Reading a Helical Minibinder Against a Helicobacter DUF1018 Protein

The target is a DUF1018 domain-containing protein from Helicobacter, and the sequence used here may be only one domain of it. The binder is a minibinder of 66 residues. All the structures below are modeled, and each verdict on binding is a prediction computed from the modeled interface, not a measurement.

Target sequence: MRTQQSMLCAIHTHPKYKLIKEAQAWEAWLEVRYGVDSCRFLNEAELLEVLDILDSKAPDRDYIQRKGGISAAQRAKIEAIMKQRGFGYKAKRRFITRQIGAYKPLWALDKTEASKIITGLQKITGER

Starting binder sequence: QTIIERLEMMIFLARVAISKNKHRLHRAEEEDPNGAEAQETRGILGILNPYLAFLEEQLAIEKAKQ

Computed backbone of the complex, before any changes:
Amino acid sequence: MRTQQSMLCAIHTHPKYKLIKEAQAWEAWLEVRYGVDSCRFLNEAELLEVLDILDSKAPDRDYIQRKGGISAAQRAKIEAIMKQRGFGYKAKRRFITRQIGAYKPLWALDKTEASKIITGLQKITGER
Amino acid sequence: QTIIERLEMMIFLARVAISKNKHRLHRAEEEDPNGAEAQETRGILGILNPYLAFLEEQLAIEKAKQ
Repeated sequence: MRTQQSMLCAIHTHPKYKLIKEAQAWEAWLEVRYGVDSCRFLNEAELLEVLDILDSKAPDRDYIQRKGGISAAQRAKIEAIMKQRGFGYKAKRRFITRQIGAYKPLWALDKTEASKIITGLQKITGER
Repeated sequence: QTIIERLEMMIFLARVAISKNKHRLHRAEEEDPNGAEAQETRGILGILNPYLAFLEEQLAIEKAKQ
């Protein structure tokens, strides 16, 4: 069984990690896939998946090709409300999971999921 | 370095560039959906996405030769 420290070490010494970091793209690479800008926020299953992707043992699944994905307007509205309310990572993750049954980063949401999140955010803020 | 290994590296690097530009686009759209940065980034992705698809097709062709 791998420890979190062992997986972090393997990730941060990986040749592909170094290429992504050199391109100044590591935080973006994580955010597109997991909605976080550091591996310190990933659980064990997520860390193992990152390592498997870098090792070419799992397909890269950044959801670039999702049909019917979240619109620019929906993304802007969600981010604005969450920023205004001071949502941190844990609060964003918990709220999204509560609304749609699983955590997804914003750019992985479809239109229906985004609408549910917007509706939920408006209810807790009193906005319509 | 084989042709397959070269294509796999090119695909990997293309996906990194796409990830960086998707993140940039998301942030640019938060500021101004019709702004110059959002338009520029959409243009870059409009080049990168077909390029990745081309590379993936070439990789599949090369793997079928094995």

In the starting model, the binder's first helix does most of the work. Met9 and Phe12 sit on a greasy patch of the target around Leu19 and Ile20, with Phe12 also against Lys16, and Val16 covers Ile20. Arg15 lies against the target's Asp60. Further along, Ser19 hydrogen-bonds to Arg33, Lys20 hydrogen-bonds to the backbone of Ala23 and rests on Ala25, His23 meets Ala28 and Glu31, and His26 touches Trp107. Each design below changes two binder residues in the running best, and its changes are carried forward only if the calculation favors it.

What happens when Ser19 to Gln is paired with His26 to Lys? Ser19 hydrogen-bonds to the target's Arg33, and His26 packs against its Trp107. The calculation strongly disfavors this design, so the running best stays as it is. The model finds no trustworthy placement, which leaves no new contacts to read. Glutamine is much larger than serine and may not fit the same space, but the two changes cannot be separated.

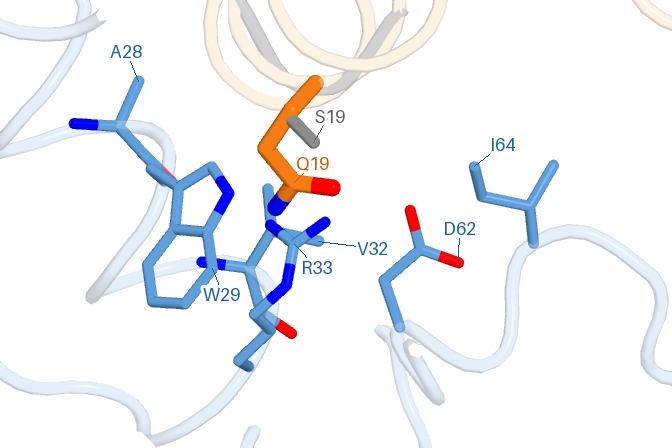
Binder Ser19 to Gln, laid onto the earlier design's pose, with the old side chain gray, the new one orange and target residues Ala28, Trp29, Val32, Arg33, Asp62 and Ile64 blue. Each close-up shows one of several predicted models, with close polar atoms joined by dashes; the description keeps to bonds found in a majority of the models.

Can Lys20 become Trp while His26 becomes Val? Lys20 holds the backbone of the target's Ala23 by a hydrogen bond and lies on Ala25; His26 covers Trp107. This pair is disfavored by the calculation, and neither change is kept. Trp20 still rests on Ala25 but loses the hydrogen bond, while Val26 only grazes Gln65. Valine's small side chain probably cannot replace histidine's contact with Trp107, though either change could carry the cost.

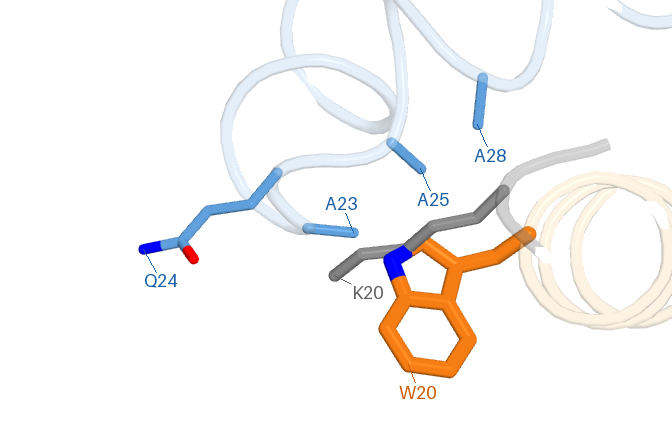
Binder Lys20 to Trp, with target residues Ala23, Gln24, Ala25 and Ala28.

Does Arg15 to Leu, together with Glu30 to Arg, help? Arg15 packs against the target's Asp60, whereas Glu30 has no lasting contact. The design is disfavored, and the running best is unchanged. Leu15 still lies against Asp60, and Arg30 finds no steady partner. A likely reason is that leucine brings no positive charge to an acidic neighbor.

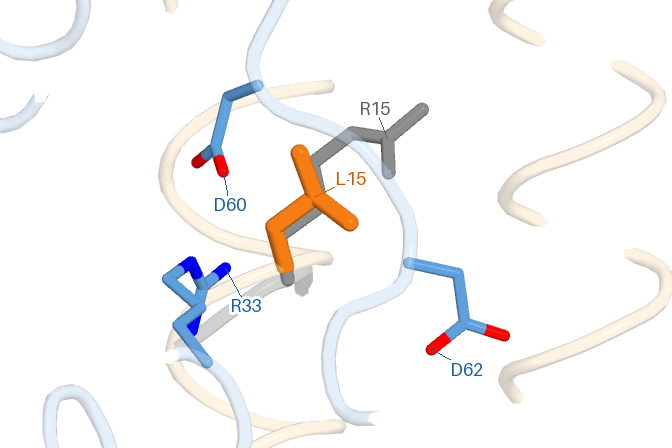
Binder Arg15 to Leu, with target residues Arg33, Asp60 and Asp62.

How does the interface take Phe12 to Trp plus Lys22 to Pro? Phe12 packs on the target's Lys16, Leu19 and Ile20, and Lys22 lightly brushes Val32, Asp62 and Ile64. Strongly disfavored by the calculation, the design is dropped. No reliable pose emerges. Proline tends to disrupt a helix when placed within it, which may be reason enough, but the larger tryptophan could also contribute.

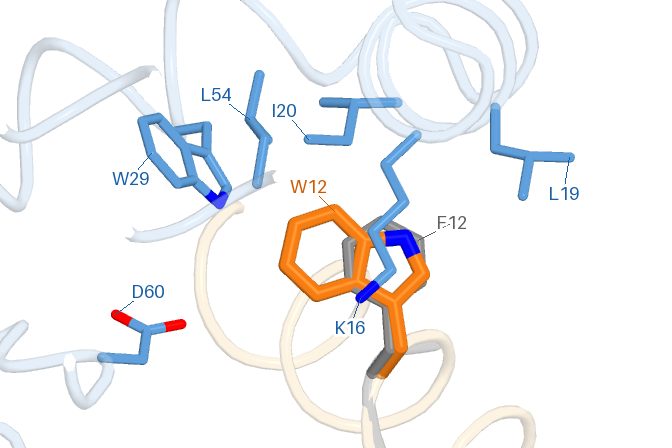
Binder Phe12 to Trp, laid onto the earlier design's pose, with target residues Lys16, Leu19, Ile20, Trp29, Leu54 and Asp60.

Would His23 to Tyr be an improvement, with Gln39 to Lys made alongside it? His23 packs on the target's Ala28 and Glu31 and hydrogen-bonds to Glu31; Gln39, on the second helix, has no steady contact. The calculation disfavors the pair, so both residues revert. Tyr23 keeps the packing but not the hydrogen bond, and Lys39 still touches nothing lasting. The lost polar contact with Glu31 is the plainest candidate for the cost.

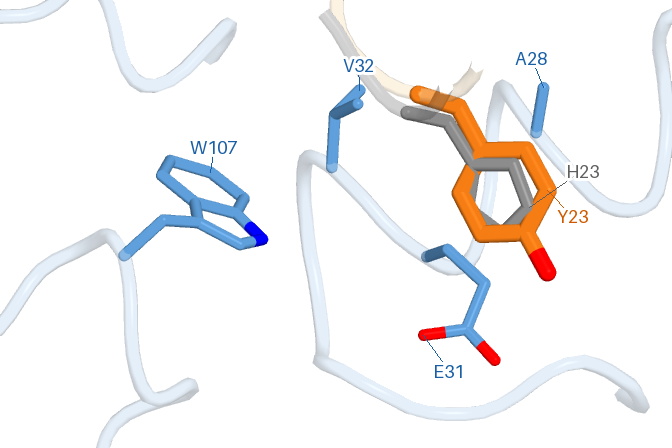
Binder His23 to Tyr, with target residues Ala28, Glu31, Val32 and Trp107.

What if the same His23 to Tyr is combined with Phe12 to Glu? Here Phe12's packing on Lys16, Leu19 and Ile20 is at stake, along with His23's contacts to Ala28 and Glu31. This design is strongly disfavored and goes no further. The model cannot place it with confidence. A charged glutamate is poorly suited to a patch containing leucine and isoleucine, which makes Glu12 a reasonable suspect, not a proven one.

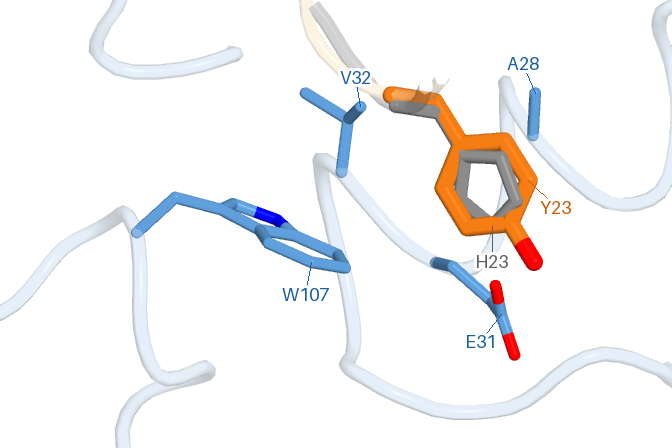
Binder His23 to Tyr, laid onto the earlier design's pose, with target residues Ala28, Glu31, Val32 and Trp107.

Can Ser19 give way to Val while Lys22 gives way to Asp? Ser19 supplies the hydrogen bond to the target's Arg33, and Lys22 only skims Val32, Asp62 and Ile64. The verdict is strongly disfavored, and the running best stands. The binder shifts: Val19 now packs on Val32, Asp22 just grazes Trp107, and Lys20 gains packing on Gln24. Valine's side chain cannot hydrogen-bond to Arg33, which may explain part of the loss.

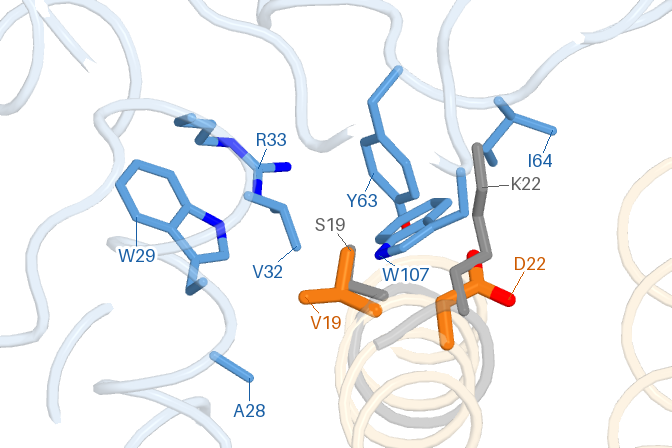
Binder Ser19 to Val and Lys22 to Asp, with target residues Ala28, Trp29, Val32, Arg33, Tyr63, Ile64 and Trp107.

Is there something to gain from Glu29 to Phe and Glu30 to Lys, where neither glutamate has a steady contact? The calculation disfavors this design, and both glutamates stay. Phe29 and Lys30 also lack lasting contacts, while Arg15 gains a salt bridge with the target's Asp62. The contacts do not explain why the prediction gets worse.

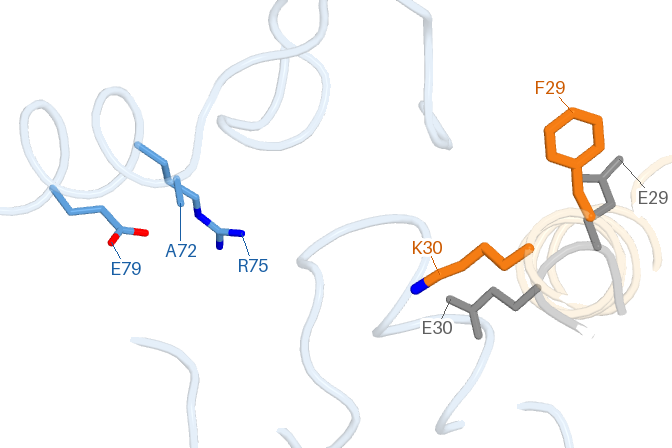
Binder Glu29 to Phe and Glu30 to Lys, with target residues Ala72, Arg75 and Glu79.

How do Arg15 to Trp and His23 to Asp fare together? Arg15 packs on the target's Asp60; His23 packs on Ala28 and Glu31 and hydrogen-bonds to Glu31. The pair is strongly disfavored, leaving the running best in place. No dependable pose is available. Asp23 would bring a negative charge toward the negatively charged Glu31, a likely but unisolated problem.

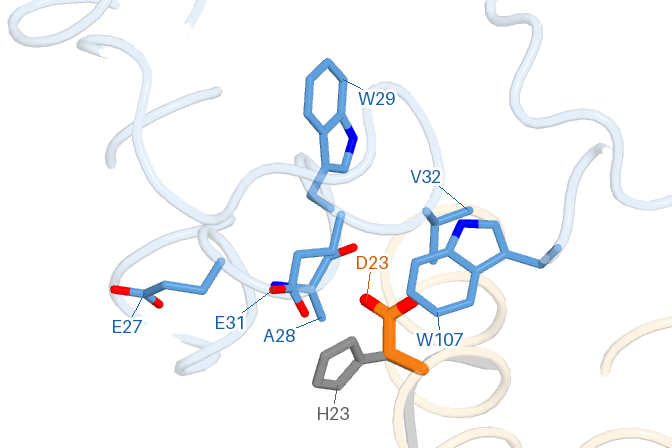
Binder His23 to Asp, laid onto the earlier design's pose, with target residues Glu27, Ala28, Trp29, Glu31, Val32 and Trp107.

What about two aromatic rings, Arg15 to Tyr and His23 to Phe? The old residues offer Arg15's packing on Asp60 and His23's packing and hydrogen bond at Ala28 and Glu31. Strongly disfavored is the answer, and neither change is retained. Tyr15 packs on the target's Asp62, and Phe23 keeps Ala28 and Glu31 without the hydrogen bond. Losing arginine's positive charge beside acidic residues probably hurts.

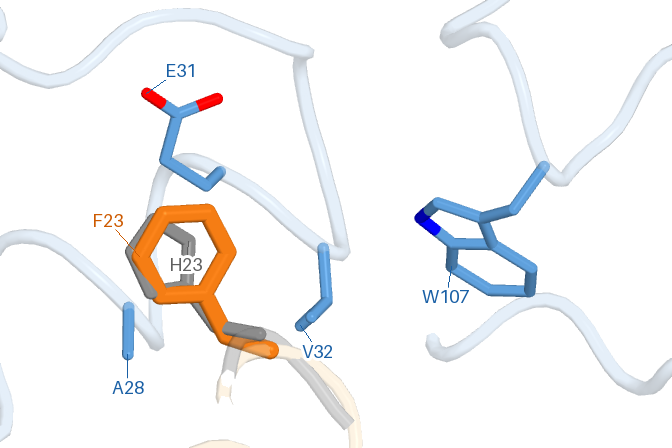
Binder His23 to Phe, with target residues Ala28, Glu31, Val32 and Trp107.

Does His23 to Phe behave differently beside Glu30 to Ile? His23 has the contacts just described, and Glu30 has no steady one. This design is favored by the calculation and becomes the running best, so Phe23 and Ile30 are carried forward. Phe23 packs on the target's Ala28, Glu31 and Trp107, and Ile30 on Ala76 and Glu79. Arg15 gains a salt bridge with Asp60, and Lys22 a hydrogen bond to the backbone of Tyr63. The added nonpolar contact is a plausible reason, with the credit shared by the pair.

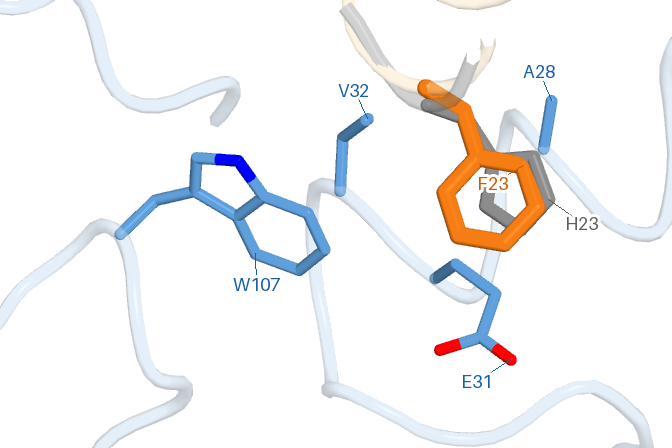
Binder His23 to Phe, with target residues Ala28, Glu31, Val32 and Trp107.

Can both phenylalanines be trimmed, Phe12 to Ile and Phe23 to Leu? Phe12 covers Lys16, Leu19 and Ile20, and Phe23 covers Ala28, Glu31 and Trp107. The calculation strongly disfavors the design, and both rings remain. The model offers no confident placement. Isoleucine and leucine are greasy but smaller than phenylalanine, so they may fill the contacts less well.

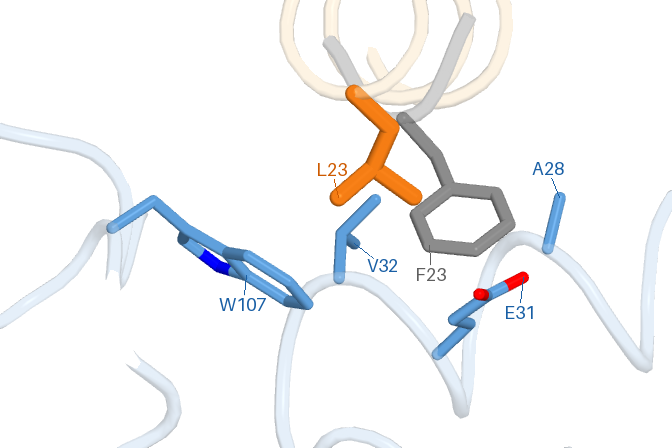
Binder Phe23 to Leu, with target residues Ala28, Glu31, Val32 and Trp107.

What do Arg15 to Gln and Phe23 to Lys do? In the running best, Arg15 packs on the target's Asp60 and forms salt bridges with Asp60 and Asp62, while Phe23 packs on Ala28, Glu31 and Trp107. The design is strongly disfavored and set aside. Its pose is too uncertain to interpret. Glutamine is polar but uncharged, so it cannot replace the salt bridges; how much Lys23 adds is unknown.

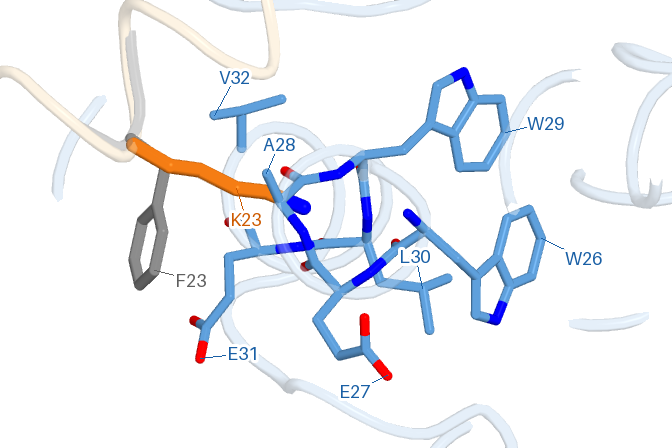
Binder Phe23 to Lys, laid onto the earlier design's pose, with target residues Trp26, Glu27, Ala28, Trp29, Leu30, Glu31 and Val32.

If charge matters at position 15, will Arg15 to Lys be tolerated, here with Phe12 to Trp? Arg15 has its two salt bridges, and Phe12 its packing on Lys16, Leu19 and Ile20. Again the calculation strongly disfavors the pair, and the running best holds. No trustworthy pose results. Lysine keeps the positive charge, so tryptophan's extra bulk at position 12 may be to blame, but the pairing leaves this open.

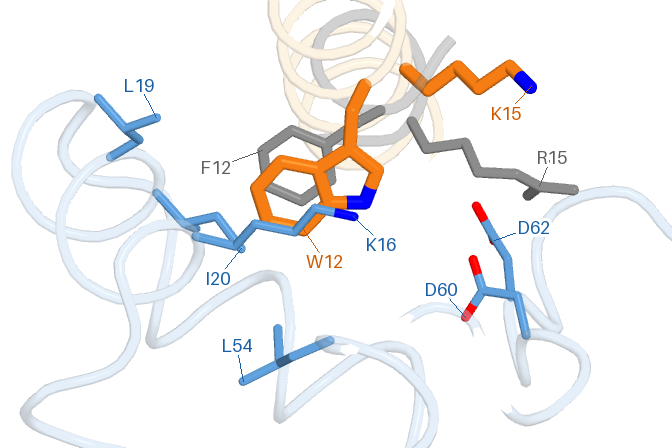
Binder Phe12 to Trp and Arg15 to Lys, with target residues Lys16, Leu19, Ile20, Leu54, Asp60 and Asp62.

Next, what follows from Phe23 to Met with Glu29 to Tyr? Phe23 packs on Ala28, Glu31 and Trp107; Glu29 now packs on the target's Ala72 and forms a salt bridge with Arg75. The pair is favored by the calculation, so Met23 and Tyr29 join Ile30 in the new running best. Met23 keeps its predecessor's contacts and adds Val32, while Tyr29 packs on Ala72, Ala73 and Ala76. Arg15, Ile18 and Leu52 gain contact with Ile64, although Arg15 leaves Asp60 and His26 loses a hydrogen bond to Arg75. Broader nonpolar contact may outweigh the lost polar ones.

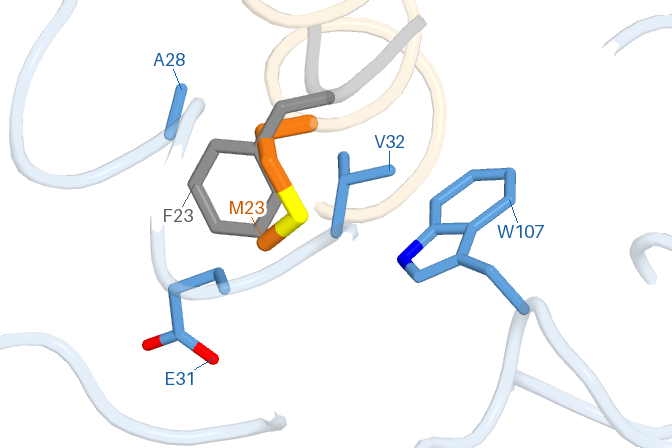
Binder Phe23 to Met, with target residues Ala28, Glu31, Val32 and Trp107.

Finally, can Phe12 to Tyr and Tyr29 to Asp be accepted? Phe12 packs on Lys16, Leu19 and Ile20, and Tyr29 on the three alanines. The design is strongly disfavored, so neither change is kept. The model gives no confident pose. Aspartate lacks the ring that covers the alanines, a likely loss, though Tyr12 may matter too.

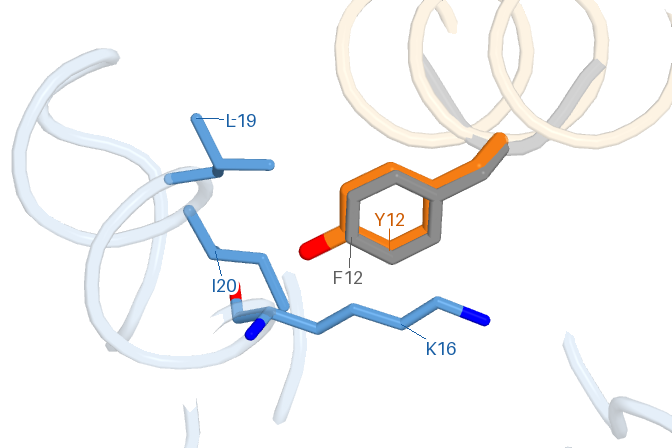
Binder Phe12 to Tyr, laid onto the earlier design's pose, with target residues Lys16, Leu19 and Ile20.

The overall best is therefore the design with Met23, Tyr29 and Ile30, which the calculation strongly favors over the start. Its modeled interface is confident. Arg15 forms a salt bridge with the target's Asp62, and Lys22 hydrogen-bonds to the backbone of Asp62 and Tyr63.

Final binder sequence: QTIIERLEMMIFLARVAISKNKMRLHRAYIEDPNGAEAQETRGILGILNPYLAFLEEQLAIEKAKQ

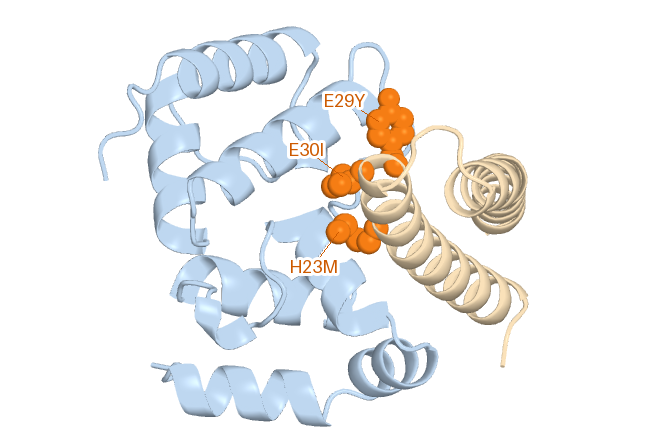
The whole final complex, with the target pale blue, the binder pale orange and the side chains that differ from the start shown as orange spheres.

What does this target want from a binder? The predictions favor a first helix that is greasy where it meets nonpolar surface and positively charged where it meets the acidic loop. At position 12, they favor phenylalanine against Leu19 and Ile20; tryptophan, tyrosine, isoleucine and glutamate all appear only in strongly disfavored designs. At position 15, they favor arginine near Asp60 and Asp62, and every replacement tried, even lysine, sits in a disfavored design. Position 23 suits a sizable nonpolar side chain facing Ala28, Glu31 and Trp107: phenylalanine and then methionine appear in favored designs, while leucine, lysine, aspartate and tyrosine do not. Tyrosine at 29 and isoleucine at 30 extend the contact over Ala72, Ala73, Ala76 and Glu79, whereas the charged replacements tried there are disfavored. Keeping Ser19, Lys20, Lys22 and His26 is also the safer course, since no change at these positions is favored. Because all changes come in pairs, these are leanings for each position, not isolated proofs.